A binder for this site on the DUF861 domain-containing protein must fit a surface that is largely polar. Strands present serine and threonine hydroxyls, loops expose backbone groups, and a few hydrophobic side chains lie among charges of both signs. Covering polar groups costs them their contact with water, so the binder has to offer suitable partners in return.

The target sequence was: MKVVKEAIKSEKPSMGVPDTKAFLVDTLTSANPEKTITSGFFRMEKSKPLSYTYTYDEMKIIVEGEIWITDETERTVKGIPGDVFYFEKGSEITFDSPDYGIGFFVGLRKVGEA

The starting design, a helical minibinder of 66 residues, was: RSMYELTAEERRELAGLAREYLRLARRAGNEDAILYAKVALKAIRNKQDYQTHSQMRNLERAIEAQ

All complexes described here were modeled, and the binding outcomes were predicted from them rather than measured. At the start, the binder's second and third helices lay against target residues Ser51 to Thr55, and the third also reached the target's Met15 and its C-terminal Glu113 and Ala114. Each trial edited the best design so far.

## Trial 1: A33G

The edit A33G removed a methyl group from the binder's second helix, where Ala33 had no lasting contact with the target. Predicted affinity was essentially unchanged, and alanine stayed. Glycine made no steady contact either, which probably explains the indifference.

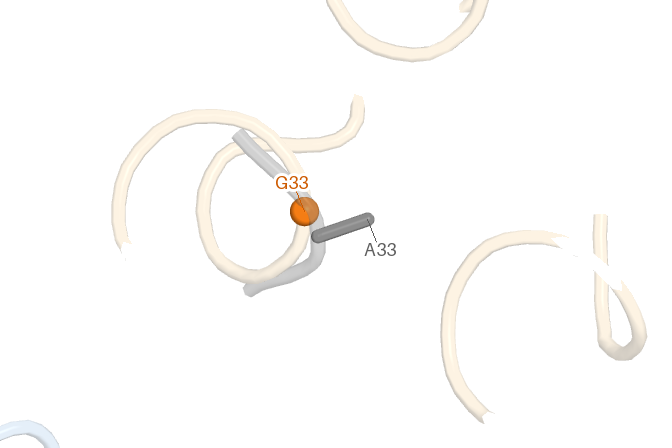
Close-up of A33G, with the old side chain gray and the new one orange; target residues, blue in close-ups, are too distant to appear here. These views use one predicted model apiece and draw its polar contacts as dashes; a bond that most other predictions lack is treated as absent in the text.

## Trial 2: Q48M

Gln48, in the loop before the binder's third helix, hydrogen-bonded to the backbone of target Ser51. Q48M left predicted binding about the same and was not kept. Methionine gave up that bond and rested against target Val17, so a hydrophobic contact may have offset the polar one.

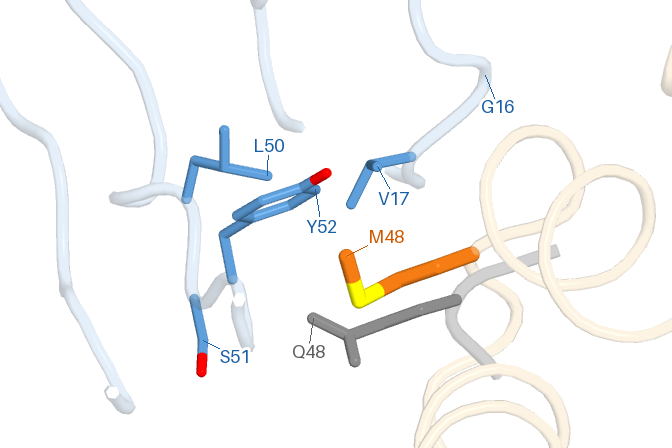
Q48M beside target Val17, Ser51 and Tyr52.

## Trial 3: K42Y

K42Y replaced a second-helix lysine that hydrogen-bonded to target Thr53 and formed a salt bridge with target Glu92. The edit was predicted to weaken binding and was discarded. Tyrosine only grazed target Ser51, and binder Asn58 lost its bond to the backbone of target Glu113. New packing elsewhere apparently could not repay the loss of a flexible cation beside a carboxylate.

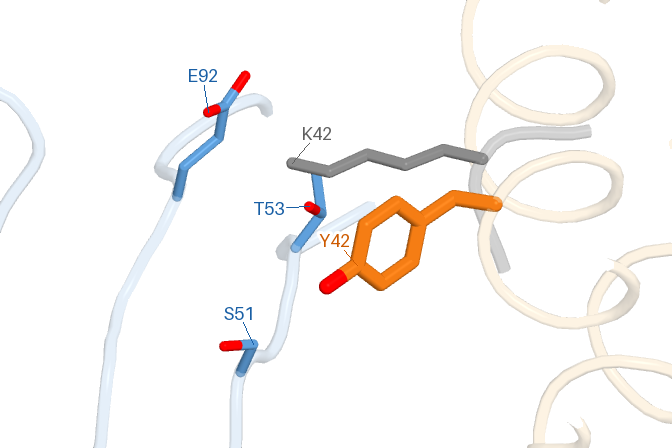
K42Y with target Ser51, Thr53 and Glu92.

## Trial 4: V39S

Val39, on the binder's second helix, lay against target Thr53 and Thr55. With V39S, predicted affinity fell, so valine remained. The serine could not be placed reliably, leaving the cause uncertain, though it may have been too small to cover the threonines.

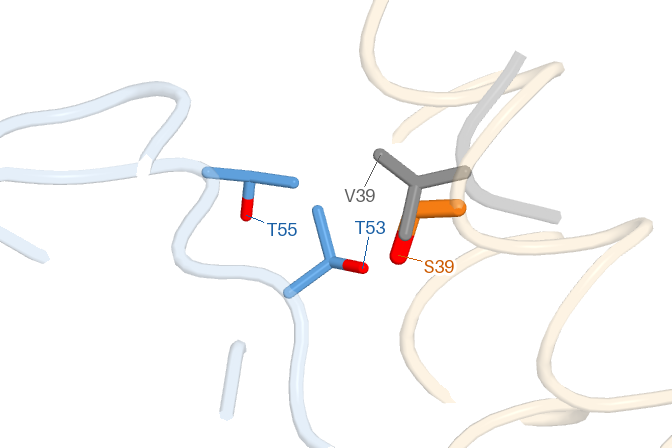
V39S near target Thr53 and Thr55.

## Trial 5: N58Q

N58Q lengthened a third-helix side chain that touched target Glu113 and hydrogen-bonded to its backbone. Predicted affinity held level, and the edit was dropped. Glutamine kept those interactions and added a bond to target Thr55, but binder Gln55 lost its own bond to the Glu113 backbone. The gains and losses may have canceled.

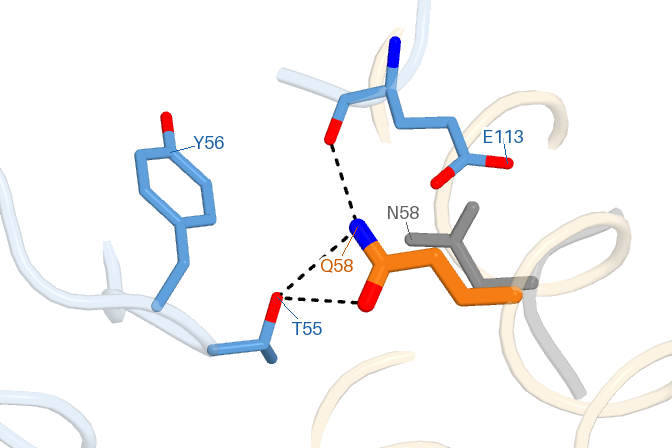
N58Q with target Thr55, Tyr56 and Glu113.

## Trial 6: Q55I

Binder Gln55, on the third helix, lay against target Thr55 and hydrogen-bonded to it and to the backbone of target Glu113. Q55I was predicted to weaken binding and was set aside. Isoleucine preserved only the packing, and binder Leu35 lost contact with Thr55. This polar patch probably needed the amide's hydrogen bonds, which a hydrocarbon cannot supply.

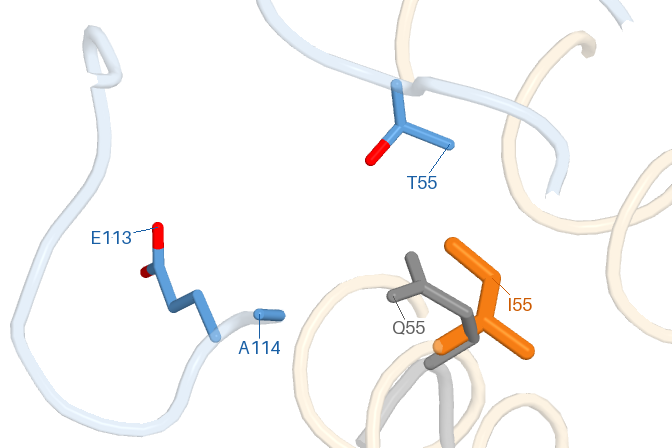
Q55I with target Thr55, Glu113 and Ala114.

## Trial 7: D49G

D49G removed the side chain of Asp49, which began the binder's third helix and had no persistent target contact. Predicted affinity rose, making this the best design so far. Glycine merely brushed target Met15 and Gly16, but neighboring binder Tyr50 gained a backbone-to-backbone hydrogen bond with Met15. Removing the aspartate plausibly let the main chains approach each other.

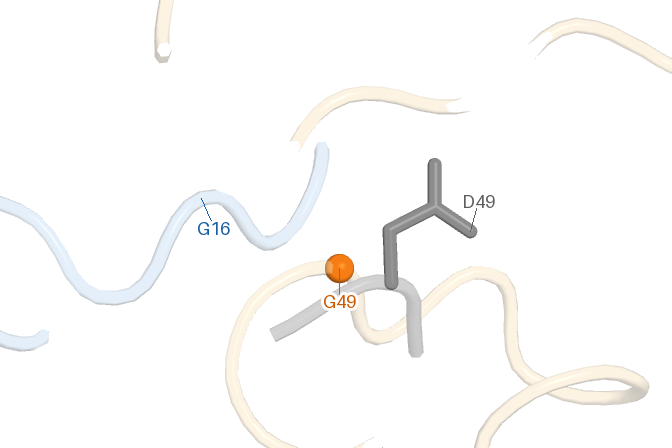
D49G next to target Gly16.

## Trial 8: Q48N

Binder Gln48 now touched target Val17 as well as bonding to the backbone of target Ser51. Shortening it with Q48N was predicted to strengthen binding, and the edit was carried forward. Asparagine kept only the Val17 contact, while binder Tyr50 reached target Leu24 and binder Ser54 met target Glu113. A shorter residue may have let the helix settle closer, although the longer methionine had been tested only before Gly49 was present.

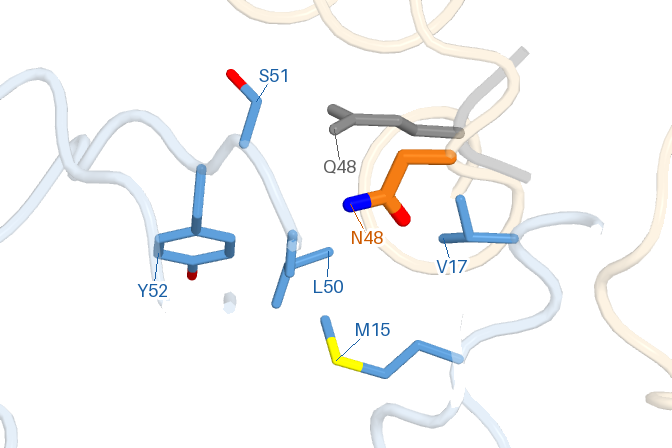
Q48N among target Met15, Val17, Ser51 and Tyr52.

## Trial 9: V39T

V39T swapped a methyl for a hydroxyl on the binder valine that covered target Thr53 and Thr55. Predicted binding hardly moved, and valine was retained. The new threonine packed against the same residues, though binder Lys42 lost its bond to Thr53. Together with the serine result, this suggested that a branched shape mattered more than strict hydrophobicity.

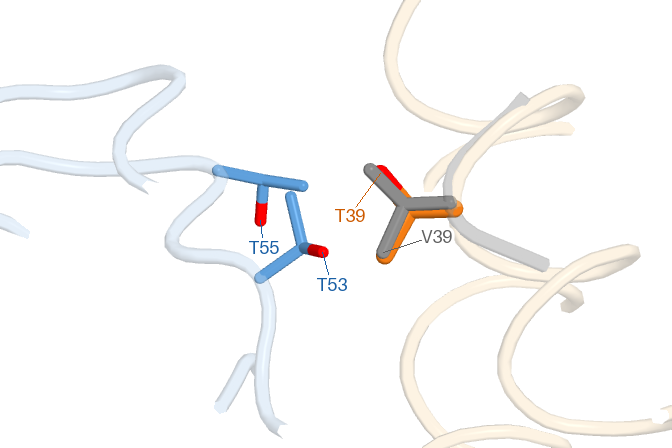
V39T near target Thr53 and Thr55.

## Trial 10: M3P and N46R

M3P altered a residue in the binder's N-terminal loop with no steady target contact, while N46R replaced a second-helix asparagine hydrogen-bonded to target Ser51. Together they were predicted to strengthen binding, and both entered the best design so far.

Pro3 made no steady contact. Arg46 lay along Ser51, formed a salt bridge with target Glu92 and hydrogen-bonded to target Thr53 in place of binder Lys42. Arginine's reach and charge offer a plausible explanation, but neither edit was tested alone.

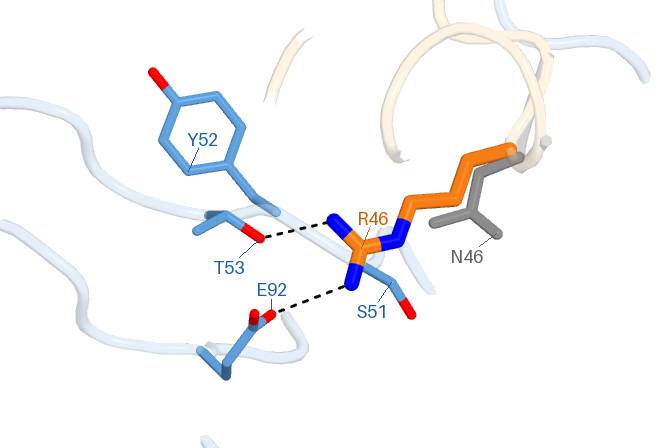
N46R with target Ser51, Thr53 and Glu92.

## Trial 11: Q51E

On the binder's third helix, Gln51 packed against target Tyr52 and bonded to the backbones of target Thr53 and Ala114. Predicted affinity fell with Q51E, which was not kept. Glutamate lost the Ala114 bond, and binder Gln55 lost its bond to target Glu113, although binder Gly49 gained one to target Gly16. A likely cause is that a carboxylate, unlike an amide, cannot donate a hydrogen bond and is repelled by the target's acidic tail.

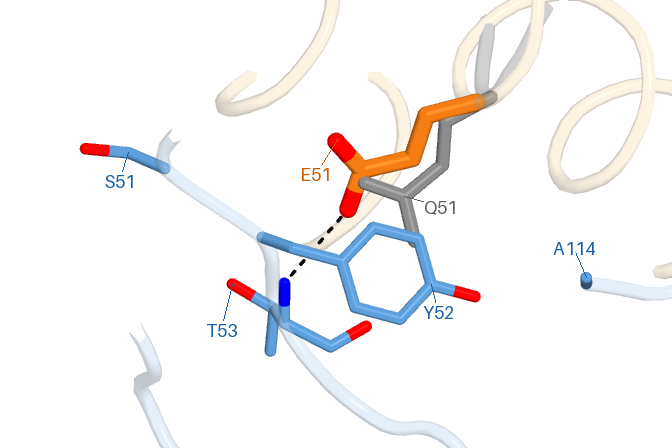
Q51E with target Tyr52, Thr53 and Ala114.

## Trial 12: S54H

S54H enlarged a third-helix serine that touched target Glu113 and bonded to the backbone of target Ala114. It was predicted to weaken binding, so serine stayed. Histidine lay across target Gly112, Glu113 and Ala114 without that bond, and binder Arg57 lost its bond to the Gly112 backbone. The ring may have crowded the target's tail.

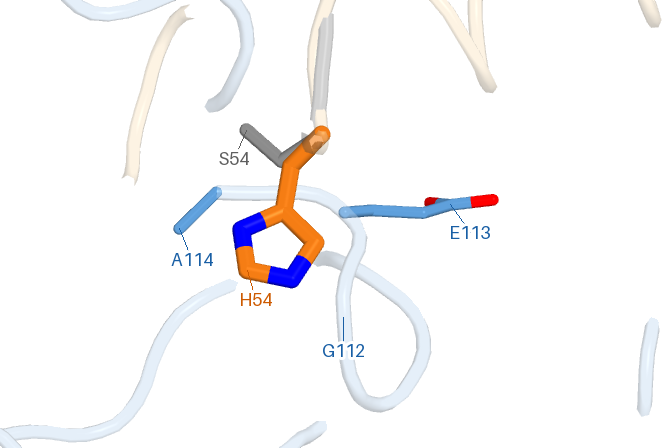
S54H beside target Gly112, Glu113 and Ala114.

## Trial 13: S2M and L35Y

S2M replaced a binder loop serine that touched target Ser14 and bonded to its backbone, and L35Y replaced a second-helix leucine resting on target Thr55 and Lys89. Predicted affinity fell, and both edits were dropped.

Methionine kept the packing but lost the bond. Tyrosine added bonds to the backbones of target Tyr54 and Gly90, yet binder Asp32 lost its salt bridge with Lys89, and binder Asn58 its bond to target Glu113. The losses perhaps outweighed the gains, but either edit could have been responsible.

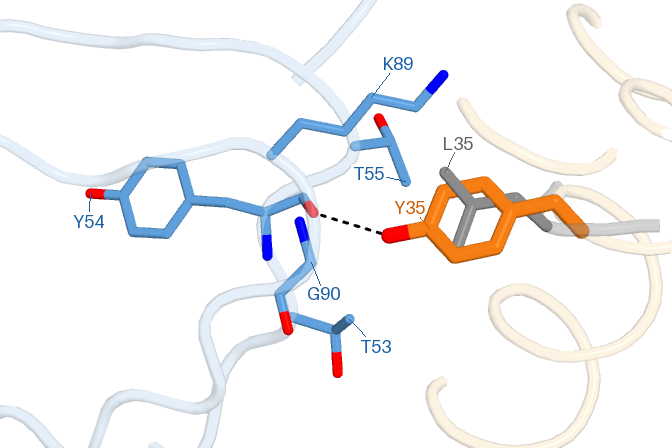
L35Y with target Tyr54, Thr55, Lys89 and Gly90.

## Trial 14: Y50V

Tyr50, early in the binder's third helix, nestled against target Met15, Leu24 and Ala114 and shared a backbone hydrogen bond with Met15. With Y50V, predicted affinity fell sharply, and the edit was rejected. Valine retained only the packing against Met15, while binder Ser2 and Asn58 lost their bonds to the target backbone. It was probably too short to span the hydrophobic patch.

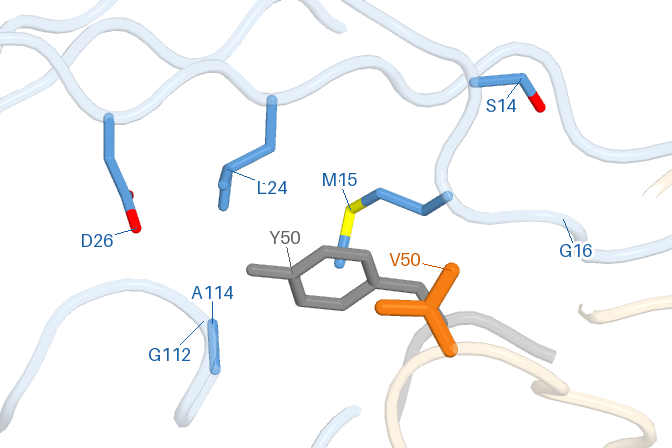
Y50V among target Met15, Leu24, Asp26 and Ala114.

## Trial 15: K47E

K47E reversed the charge of a binder loop lysine that leaned on target Pro18. There was little change in predicted affinity, and lysine stayed. Glutamate touched the same proline, suggesting that this contact depended on the side chain's carbons more than its charge.

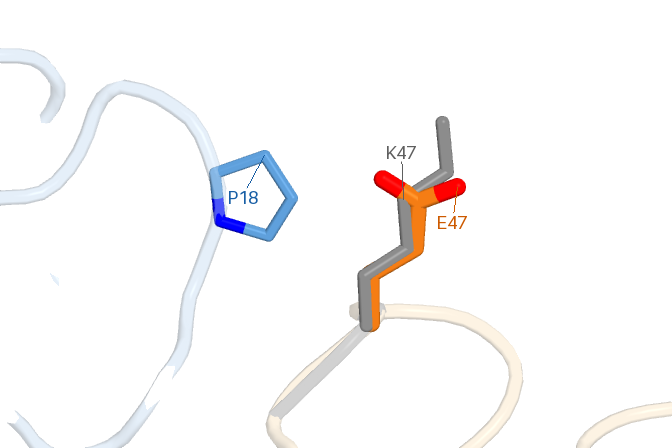
K47E next to target Pro18.

## Trial 16: Y50W

Y50W put a larger aromatic group where binder Tyr50 met target Met15, Leu24 and Ala114. This was predicted to weaken binding greatly, and tyrosine was retained. Tryptophan kept the backbone bond, still touched Met15 and Leu24, and hydrogen-bonded to the Ala114 backbone instead of packing there. These contacts did not explain so large a loss, though excess bulk or the missing hydroxyl may have contributed.

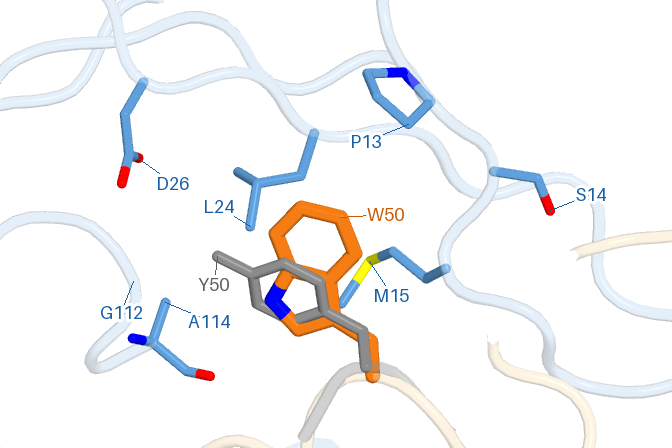
Y50W among target Met15, Leu24, Asp26 and Ala114.

## Trial 17: G29R

G29R added a long, charged side chain at a binder loop position with no regular target contact. Predicted binding stayed much as before, and the edit was not adopted. Arginine found no steady partner either, presumably because it lay too far from the target.

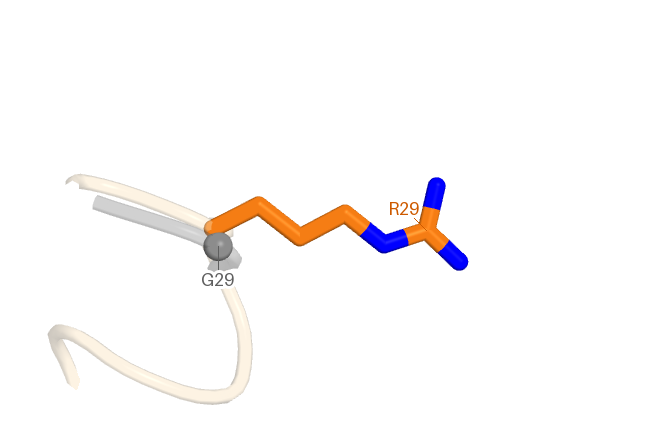
G29R, with no target residue near enough to be drawn.

## Trial 18: R46L and Y50F

R46L replaced the binder arginine engaging target Ser51, Thr53 and Glu92, while Y50F removed the hydroxyl from the ring against target Met15, Leu24 and Ala114. The pair was predicted to weaken binding and was discarded.

Leucine only skimmed Ser51, although binder Lys42 regained its bond to Thr53. Phenylalanine lost the Leu24 contact and the backbone bond to Met15. Since both positions gave up interactions, the value of the hydroxyl could not be separated from that of the arginine.

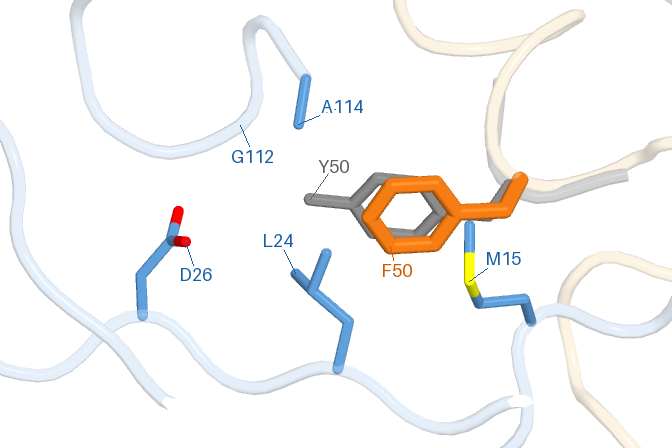
Y50F with target Met15, Leu24, Asp26 and Ala114.

## Trial 19: N58D

N58D placed a negative charge on the third-helix residue that touched target Glu113 and bonded to its backbone. Predicted affinity rose, and the edit was kept.

Aspartate left Glu113 and made only glancing contact with target Thr55. Binder Ser54 released the target's tail, and binder Tyr50 lost contact with target Ala114. Meanwhile, binder Pro3 met target Pro13, binder Tyr4 reached Ala114, and binder Gly49 formed a backbone bond with target Gly16. Repulsion from Glu113, which neutral asparagine and glutamine would not cause, may have encouraged this rearrangement, but the aspartate's own contacts did not explain the gain.

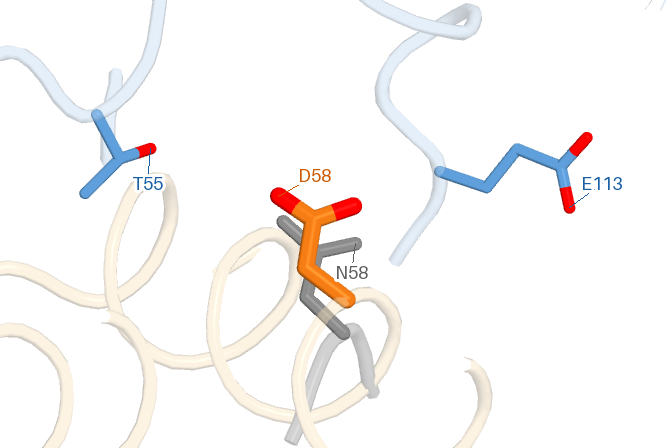
N58D with target Thr55 and Glu113.

## What the predictions favor

The best design overall carried M3P, N46R, Q48N, D49G and N58D. Its interface was modeled with confidence, and its predicted affinity was far above that of the starting design.

Its sequence was: RSPYELTAEERRELAGLAREYLRLARRAGNEDAILYAKVALKAIRRKNGYQTHSQMRDLERAIEAQ

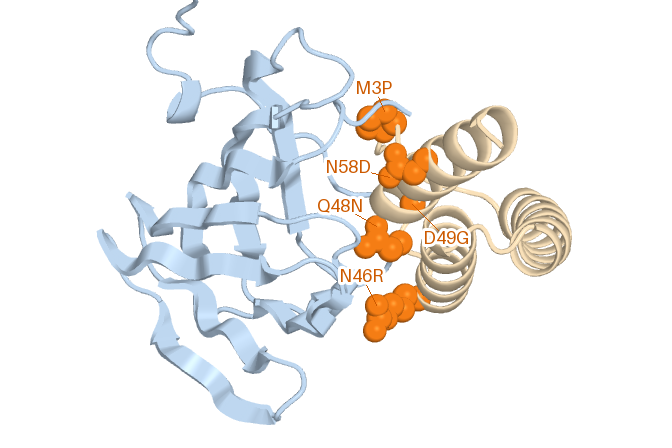
The whole final complex, with the target pale blue, the binder pale orange and the side chains that differ from the start shown as orange spheres.

Against target Met15 and Leu24, the predictions favor tyrosine at binder position 50, which in the final model also hydrogen-bonded to target Arg109. They favor compact residues just before it, Asn48 and Gly49, probably because these help the binder's backbone pair with the target loop.

Along the target strand, they favor a small branched side chain, valine or threonine, at binder position 39, and hydrogen-bonding glutamines at 51 and 55. Target Glu92 appears to suit long cations, supplied by binder Lys42 and Arg46, although position 46 was only ever edited alongside another. Aspartate is preferred to either amide at binder position 58, while the edits at 29, 33 and 47 made little difference.

The predictions argue most strongly against valine or tryptophan at binder position 50, and also against serine at 39, tyrosine at 42, glutamate at 51, histidine at 54 and isoleucine at 55. On this polar surface, they generally disfavor trading a well-placed hydrogen bond or salt bridge for extra bulk.